An arginine in a loop stands out among the helix and strand residues of this site on the target, a FeoA domain-containing protein from Simiduia.

Target sequence: MTLDQLKIRQTARVVAINSNSQVLQSQCAQLGIAPGAPIEVMHKALGRGPMQAKVQGALYAIRPEDAANIEVALA

Starting nanobody: QVQLQESGGGLVQAGGSLKLSCTASGLTPSTTYLGWFRQIARKKREFVASIFIPSGTTNYLDSVKGRFIISRDDAKNTLYLQMNSLKPEDTAVYYCAASNILGPPGSEEDYNYWGQGTQVTVSS

The predicted pose of the binder on its target:
Amino acid sequence: MTLDQLKIRQTARVVAINSNSQVLQSQCAQLGIAPGAPIEVMHKALGRGPMQAKVQGALYAIRPEDAANIEVALA
Amino acid sequence: QVQLQESGGGLVQAGGSLKLSCTASGLTPSTTYLGWFRQIARKKREFVASIFIPSGTTNYLDSVKGRFIISRDDAKNTLYLQMNSLKPEDTAVYYCAASNILGPPGSEEDYNYWGQGTQVTVSS
């Protein structure tokens, strides 16, 4: 499943970052966001606005289309 | 709290140069981008330049590429915009902005924190 499909406060772990999003893949690597990283959705905007995700204890904004490039597995 | 304050605006002749500064406080490790926007009248704020904090990778609006240079002094927590070869169409209020977004930010909706703005006026 992908991060945009995760329910609010449902905990998961990163499985992979889609290679078709090279910018996102590079950013995650530079921030230390790797497979196995704990991830949780904290807030979802109505409509198509950015969602809020906690990744390894740090809070990030991510657009749903970018979240769809992050594979996760339920923890 | 993230707080941003711009300075360095003013009046300059076409073809001239100006350097904007933005002091930032309260940045966190999740702050991923710093950037500059500009606004003419009541129009939507237009993206000008950004820097991805972990790598220093920069991105520019096509119309300013080669003329404007974004840079950062990590020790002073200060963001800069060196504006060269200024044109009358560069006249705007310039805003410093910060974001914690993942994925490349391209519009004002992608930025969480904003300064109060500094006026840049380019006369012909």
């Amino acid at each position: 499943m992908t991060l945009d499909q995760l329910k609010i406060r449902q905990t998961a772990r990163v499985v992979a970052i889609n290679s078709n999003s090279q910018v996102l893949q590079s950013q995650c690597a530079q921030l230390g966001i790797a497979p196995g990283a704990p991830i949780e959705v904290m807030h979802k905007a109505l409509g198509r606005g950015p969602m809020q995700a906690k990744v390894q204890g740090a809070l990030y904004a991510i657009r749903p289309e970018d979240a769809a490039n992050i594979e996760v597995a339920l923890a | 709290q993230v707080q941003l304050q711009e300075s360095g605006g003013g009046l300059v002749q076409a073809g001239g140069s100006l350097k904007l500064s933005c002091t930032a406080s309260g940045l966190t490790p999740s702050t991923t981008y710093l950037g500059w926007f500009r606004q003419i009248a009541r129009k939507k704020r237009e993206f000008v330049a950004s820097i991805f904090i972990p790598s220093g990778t920069t991105n520019y609006l096509d119309s300013v590429k080669g003329r404007f240079i974004i840079s950062r002094d990590d020790a002073k927590n200060t963001l800069y915009l060196q504006m060269n070869s200024l044109k009358p169409e560069d006249t705007a209020v310039y805003y410093c902005a910060a974001s914690n977004i993942l994925g490349p930010p391209g519009s004002e909706e992608d930025y969480n924190y904003w300064g109060q703005g500094t006026q840049v006026t380019v006369s012909s």

All structures here were computer models, and the effects on binding were predicted from those modelled interfaces, not measured. Numbering runs sequentially along each chain, not by an antibody scheme.

That arginine, Arg63, met the nanobody's third binding loop, CDR3, which also paired backbone to backbone with the target's strand residue Ala61. CDR1 and CDR2 touched the target's helical Gln27 and Leu31. Each variant made one swap in the nanobody and was compared with the reference, the best design up to then.

## Glu108 to alanine

The swap p.Glu108Ala removed a CDR3 charge that had no steady contact with the target. The predicted effect was neutral, and the reference stayed. Alanine made no steady contact either, so there was probably little to lose.

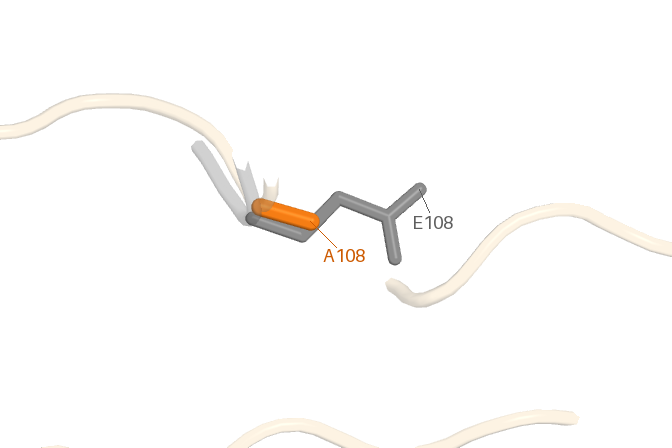
The p.Glu108Ala swap, old side chain gray and new one orange, with no target residue (blue in other close-ups) near enough to draw. These views use one predicted model apiece and draw its polar contacts as dashes; the text goes by what most predictions agree on, which may be fewer bonds.

## Tyr33 to histidine

In CDR1, p.Tyr33His replaced a hydrogen-bond partner of the target's Gln27. The variant came out level in the prediction and was not kept. Histidine preserved the bond, suggesting that another polar ring could do the job.

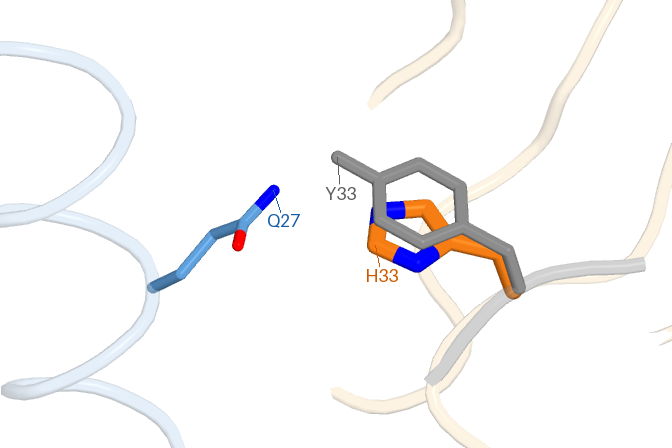
The p.Tyr33His swap beside target Gln27.

## Pro104 to glutamine

CDR3's Pro104, changed by p.Pro104Gln, had rested against target Val23 and hydrogen-bonded through its backbone to Arg63. The calculation had no real preference, so proline stayed. Glutamine gave up Val23, and CDR2 lost some packing, but the backbone bond survived.

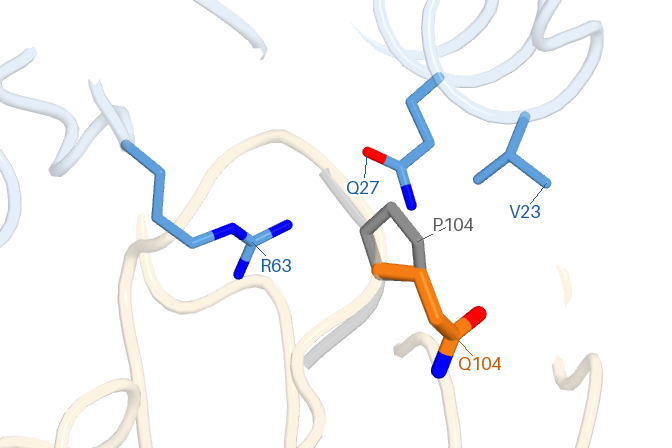
The p.Pro104Gln swap with target Val23, Gln27 and Arg63.

## Gly103 to threonine

With p.Gly103Thr, a side chain was added where CDR3 had offered only a backbone hydrogen bond to target Gln27. The variant was predicted to bind more tightly and became the reference.

Threonine packed against target Leu24 and Asp66 and hydrogen-bonded to Arg63 and Asp66. Nearby, the nanobody's Leu102 took over the Gln27 bond and Asn100 gained one to target Gln52, although some packing on Leu31 and Tyr60 disappeared. A compact side chain with both a methyl and a hydroxyl probably suited this partly oily, partly charged spot.

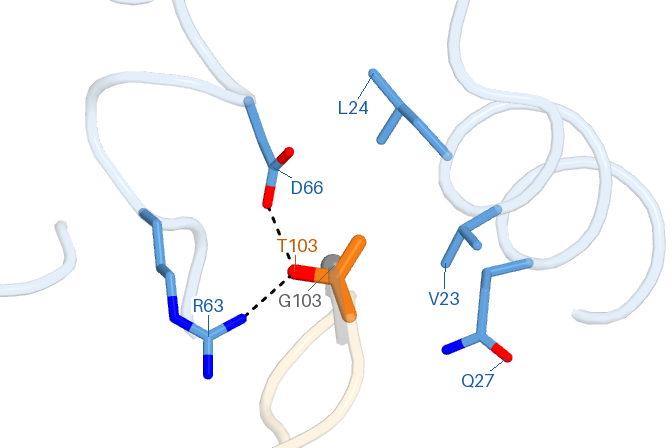
The p.Gly103Thr swap among target Val23, Leu24, Gln27, Arg63 and Asp66.

## Thr103 to tyrosine

Next, p.Thr103Tyr put a large ring in place of the threonine that touched target Leu24, Arg63 and Asp66. The predicted effect was strongly negative, and threonine remained. Tyrosine lay against Arg63 and Asp66 without hydrogen-bonding to them, and the nanobody's Pro104 lost its Arg63 bond. The hydroxyl was probably held too far out.

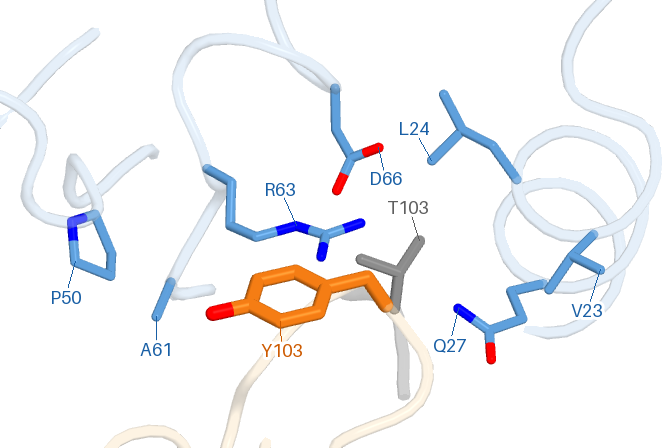
The p.Thr103Tyr swap with target residues including Leu24, Arg63 and Asp66.

## Leu102 to tryptophan

The swap p.Leu102Trp enlarged a CDR3 residue that nestled against target Leu24, Cys28 and Ile62, its backbone bonded to Gln27 and Ala61. The calculation heavily disfavored it, and it was dropped. The model could not place this variant reliably, so its contacts were unknown; the ring may have been too bulky.

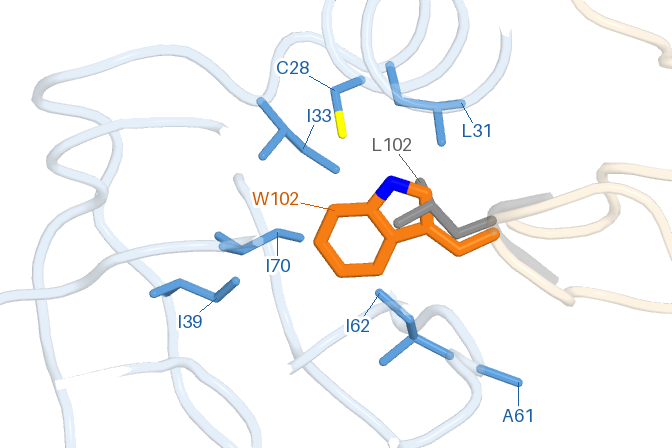
The p.Leu102Trp swap with target residues including Cys28, Leu31 and Ile62.

## Asp110 to tryptophan

CDR3's Asp110 formed a salt bridge with target Arg63 before p.Asp110Trp. This variant was predicted to bind much more weakly and was discarded. Tryptophan leaned on target Pro50 and Arg63, but that packing apparently could not replace the attraction of opposite charges.

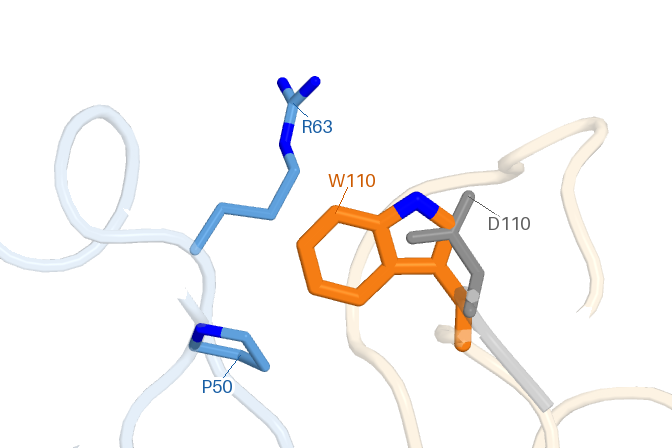
The p.Asp110Trp swap beside target Pro50 and Arg63.

## Asn100 to serine

In p.Asn100Ser, CDR3 exchanged an asparagine that hydrogen-bonded to target Gln52 and the Leu59 backbone, packed against Tyr60 and Ala61, and paired with Ala61's backbone. The variant came out behind in the prediction, so asparagine stayed. Serine bonded only to Ala61, probably lacking the amide's reach across the target's strands.

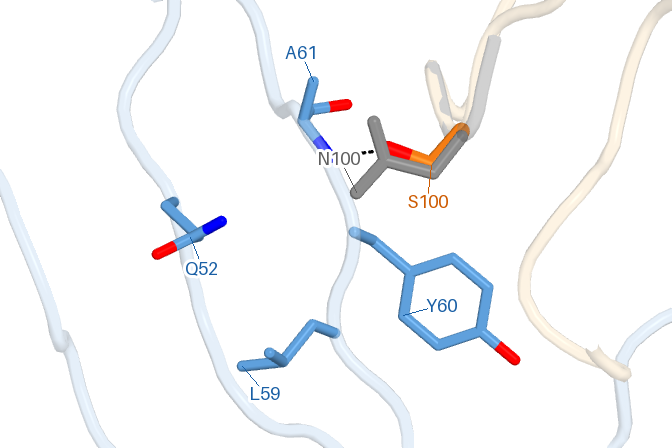
The p.Asn100Ser swap with target Gln52, Leu59, Tyr60 and Ala61.

## Phe52 to glycine

The swap p.Phe52Gly stripped a CDR2 ring that lay on target Gln27 and Gln30. Predicted binding was worse, and the reference held. Glycine made no steady contact, and the nanobody's Tyr33 lost its Gln27 bond. The ring may have both covered the helix and supported that bond.

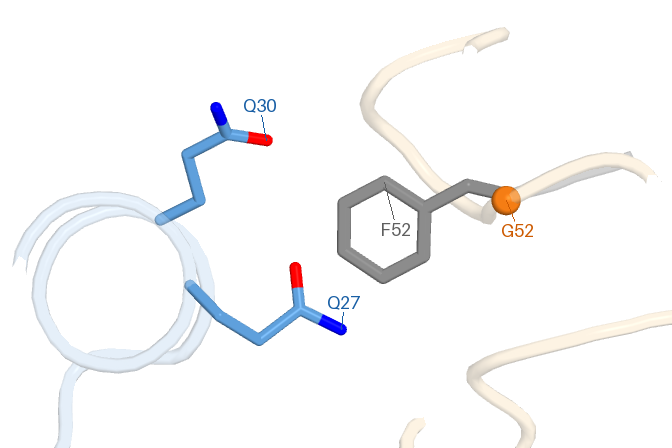
The p.Phe52Gly swap beside target Gln27 and Gln30.

## Tyr33 to asparagine

With p.Tyr33Asn, CDR1's hydrogen-bond partner for target Gln27 became a small amide. It fell far behind in the prediction and was set aside. Asparagine had no lasting contact, and the nanobody's Thr103 lost its backbone bond to Arg63. Given histidine's result, polarity alone seemed insufficient without a ring's reach or shape.

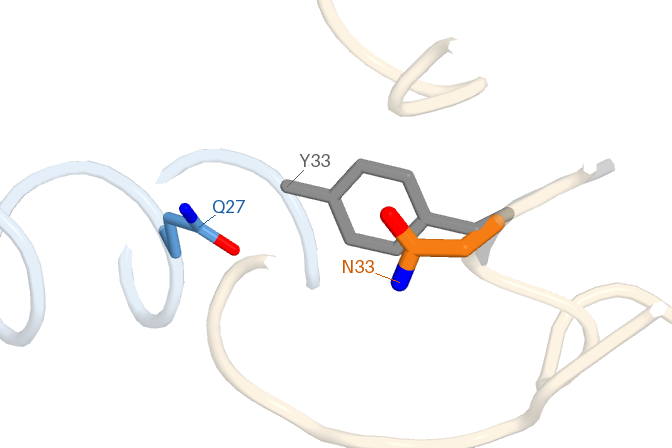
The p.Tyr33Asn swap beside target Gln27.

## Pro54 to alanine

CDR2's Pro54, replaced in p.Pro54Ala, only grazed target Gln30 and Leu31. Predicted binding was essentially unchanged, as was the reference. Alanine brushed the same residues, consistent with a position on the fringe of the interface.

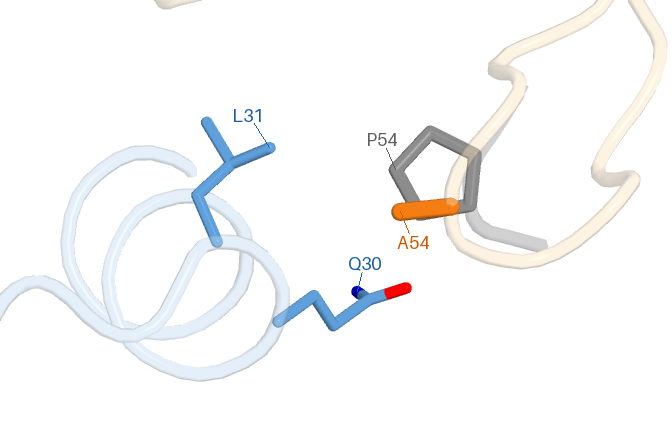
The p.Pro54Ala swap near target Gln30 and Leu31.

## Leu102 to phenylalanine

The swap p.Leu102Phe set an aromatic ring where leucine met target Leu24, Cys28 and Ile62. The variant was predicted to bind far worse and was not kept.

Phenylalanine retained those contacts and the backbone bonds, and also reached target Leu31, Ile33, Asp66 and Ile70. The added contacts did not explain the result, though crowding would fit both this ring and tryptophan. Touching more of a target need not mean fitting it better.

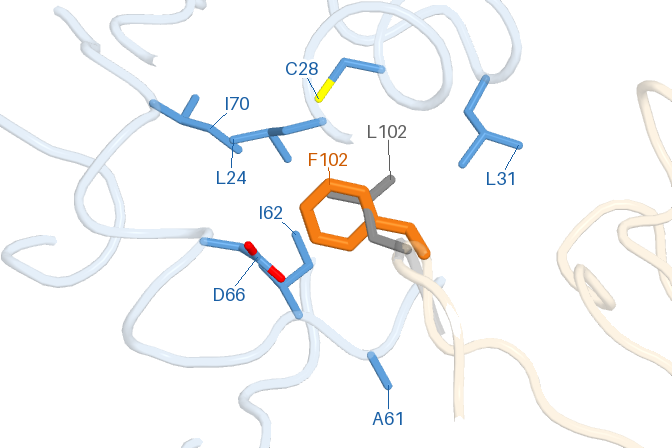
The p.Leu102Phe swap among target residues including Leu24, Cys28, Leu31, Ile62 and Ile70.

## Ile101 to valine

In CDR3, p.Ile101Val trimmed a side chain that rested on target Ala61 and Arg63. The predicted effect was large and negative, so isoleucine stayed. Valine touched only Ala61, suggesting that contact with the arginine mattered. Although charged at its tip, arginine has a hydrocarbon stem that nonpolar groups can cover.

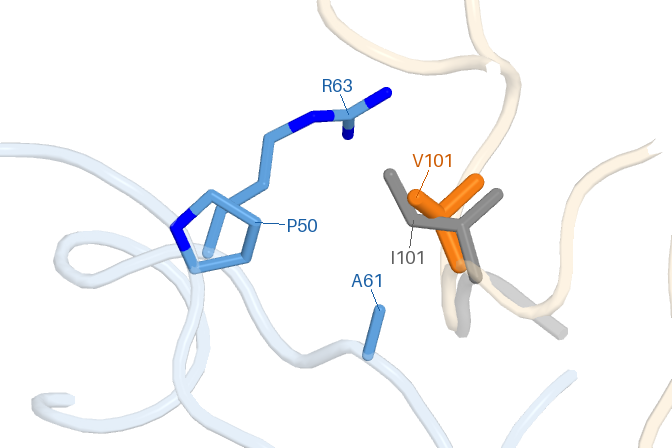
The p.Ile101Val swap with target Pro50, Ala61 and Arg63.

## Pro104 to isoleucine

By now Pro104 touched target Val23 and Gln27 and still bonded to Arg63; p.Pro104Ile replaced its ring with a branched chain. The calculation disfavored the variant, leaving proline in place. Isoleucine lost Gln27 but kept the rest. Its branching may have suited the loop poorly, though glutamine had been tried on an earlier reference, which limits the comparison.

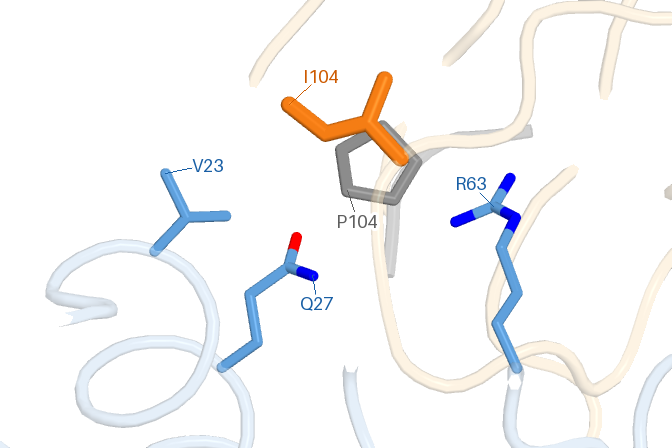
The p.Pro104Ile swap with target Val23, Gln27 and Arg63.

## Leu102 to isoleucine

The swap p.Leu102Ile moved the branch point of the side chain lying against target Leu24, Cys28 and Ile62. It came out ahead in the prediction and became the reference.

Isoleucine kept Ile62 and the backbone bonds but traded Leu24 and Cys28 for target Leu31, Ile33 and Tyr60. Since leucine and isoleucine are the same size, shape probably made the difference, without the bulk of the aromatic rings.

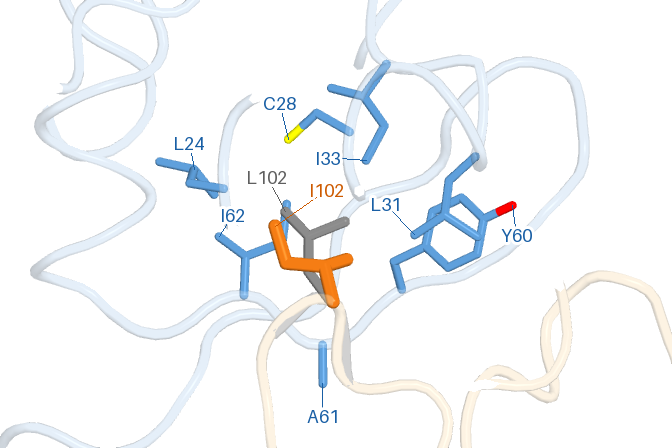
The p.Leu102Ile swap among target residues including Leu24, Cys28, Leu31, Ile33, Tyr60 and Ile62.

## Thr103 to glutamate

With p.Thr103Glu, an acid replaced the threonine that packed on target Leu24 and bonded to Arg63 and Asp66. Much weaker binding was predicted, and threonine was retained. Glutamate bonded to Arg63's backbone but lost Leu24 and brought its negative charge close to Asp66. Repulsion probably contributed, along with the lost Asp66 hydrogen bond, which tyrosine had also lacked.

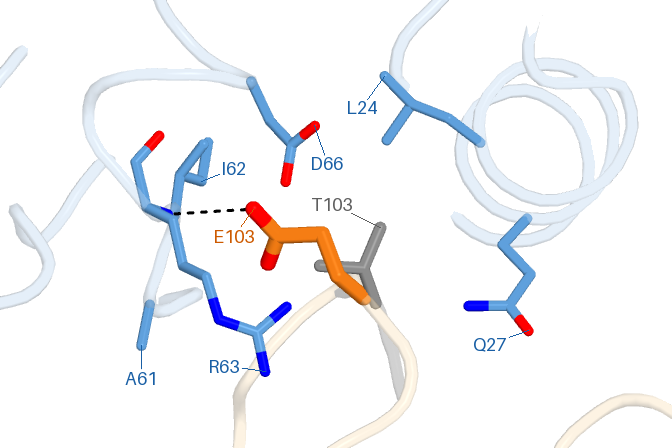
The p.Thr103Glu swap with target residues including Leu24, Arg63 and Asp66.

## Ile101 to phenylalanine

The swap p.Ile101Phe introduced a ring where isoleucine touched target Ala61 and Arg63. The calculation favored this variant, which became the reference. Phenylalanine held those contacts and extended to target Pro50. Together with valine's result, this suggested a surface that rewarded broader nonpolar cover.

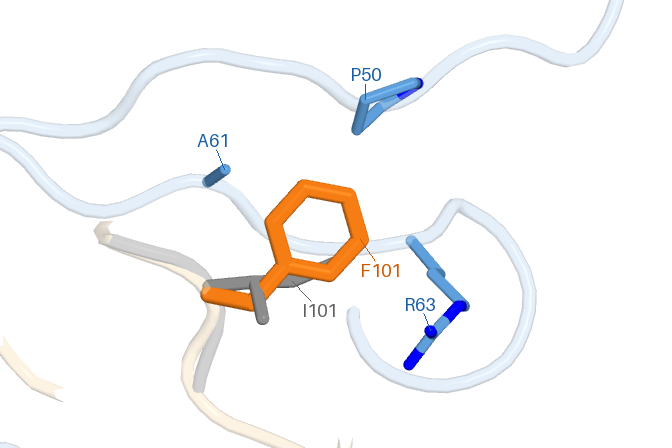
The p.Ile101Phe swap with target Pro50, Ala61 and Arg63.

## Pro105 to phenylalanine

CDR3's Pro105 scarcely reached target Arg63 before p.Pro105Phe. The predicted effect was sharply negative, and proline stayed. Phenylalanine packed against Arg63, but the nanobody's Pro104 lost its bond there and Thr103 its packing on Asp66. Proline may have served mainly to hold the loop's shape.

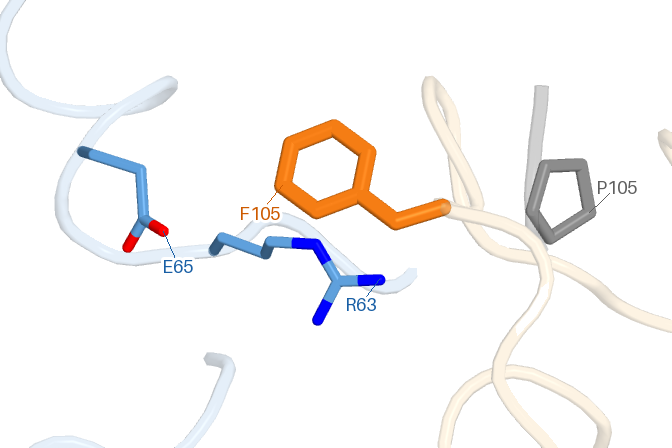
The p.Pro105Phe swap near target Arg63 and Glu65, with the old binder laid onto the new pose.

## What the predictions favored

The best design carried p.Ile101Phe/p.Leu102Ile/p.Gly103Thr. Its interface was modelled with confidence, and it was predicted to bind far better than the starting nanobody.

Final nanobody: QVQLQESGGGLVQAGGSLKLSCTASGLTPSTTYLGWFRQIARKKREFVASIFIPSGTTNYLDSVKGRFIISRDDAKNTLYLQMNSLKPEDTAVYYCAASNFITPPGSEEDYNYWGQGTQVTVSS

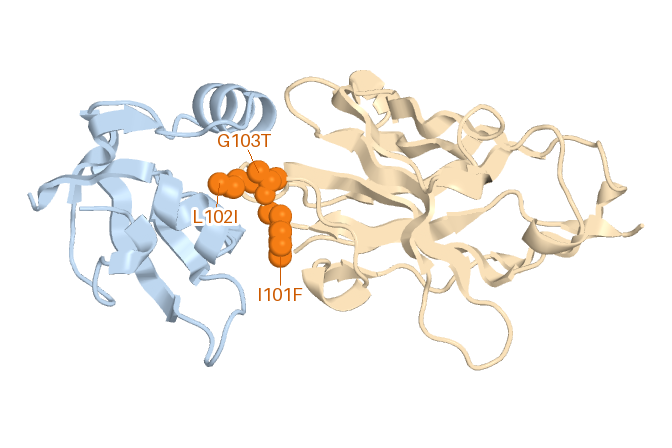
The final complex, target pale blue and nanobody pale orange, with side chains that differ from the start as orange spheres.

The predictions favored a CDR3 paired with the target's Ala61 backbone and fitted closely around Arg63. On the nanobody, that meant an amide at 100 reaching target Gln52 and Leu59, an aromatic ring at 101 covering Pro50 and Arg63, and isoleucine at 102 against Leu31, Tyr60 and Ile62. It also meant a small hydroxyl-bearing residue at 103 bonding to Arg63 and Asp66, and an acid at 110 for the salt bridge. A polar ring at 33 and phenylalanine at 52 engaged the target's Gln27 helix, while nanobody positions 54 and 108 tolerated alanine.

The calculation disfavored shortening the side chains at nanobody positions 33, 52, 100 or 101, putting aromatic bulk at 102, 103 or 110, bringing an acid close to target Asp66, and replacing the loop's prolines with isoleucine at 104 or phenylalanine at 105.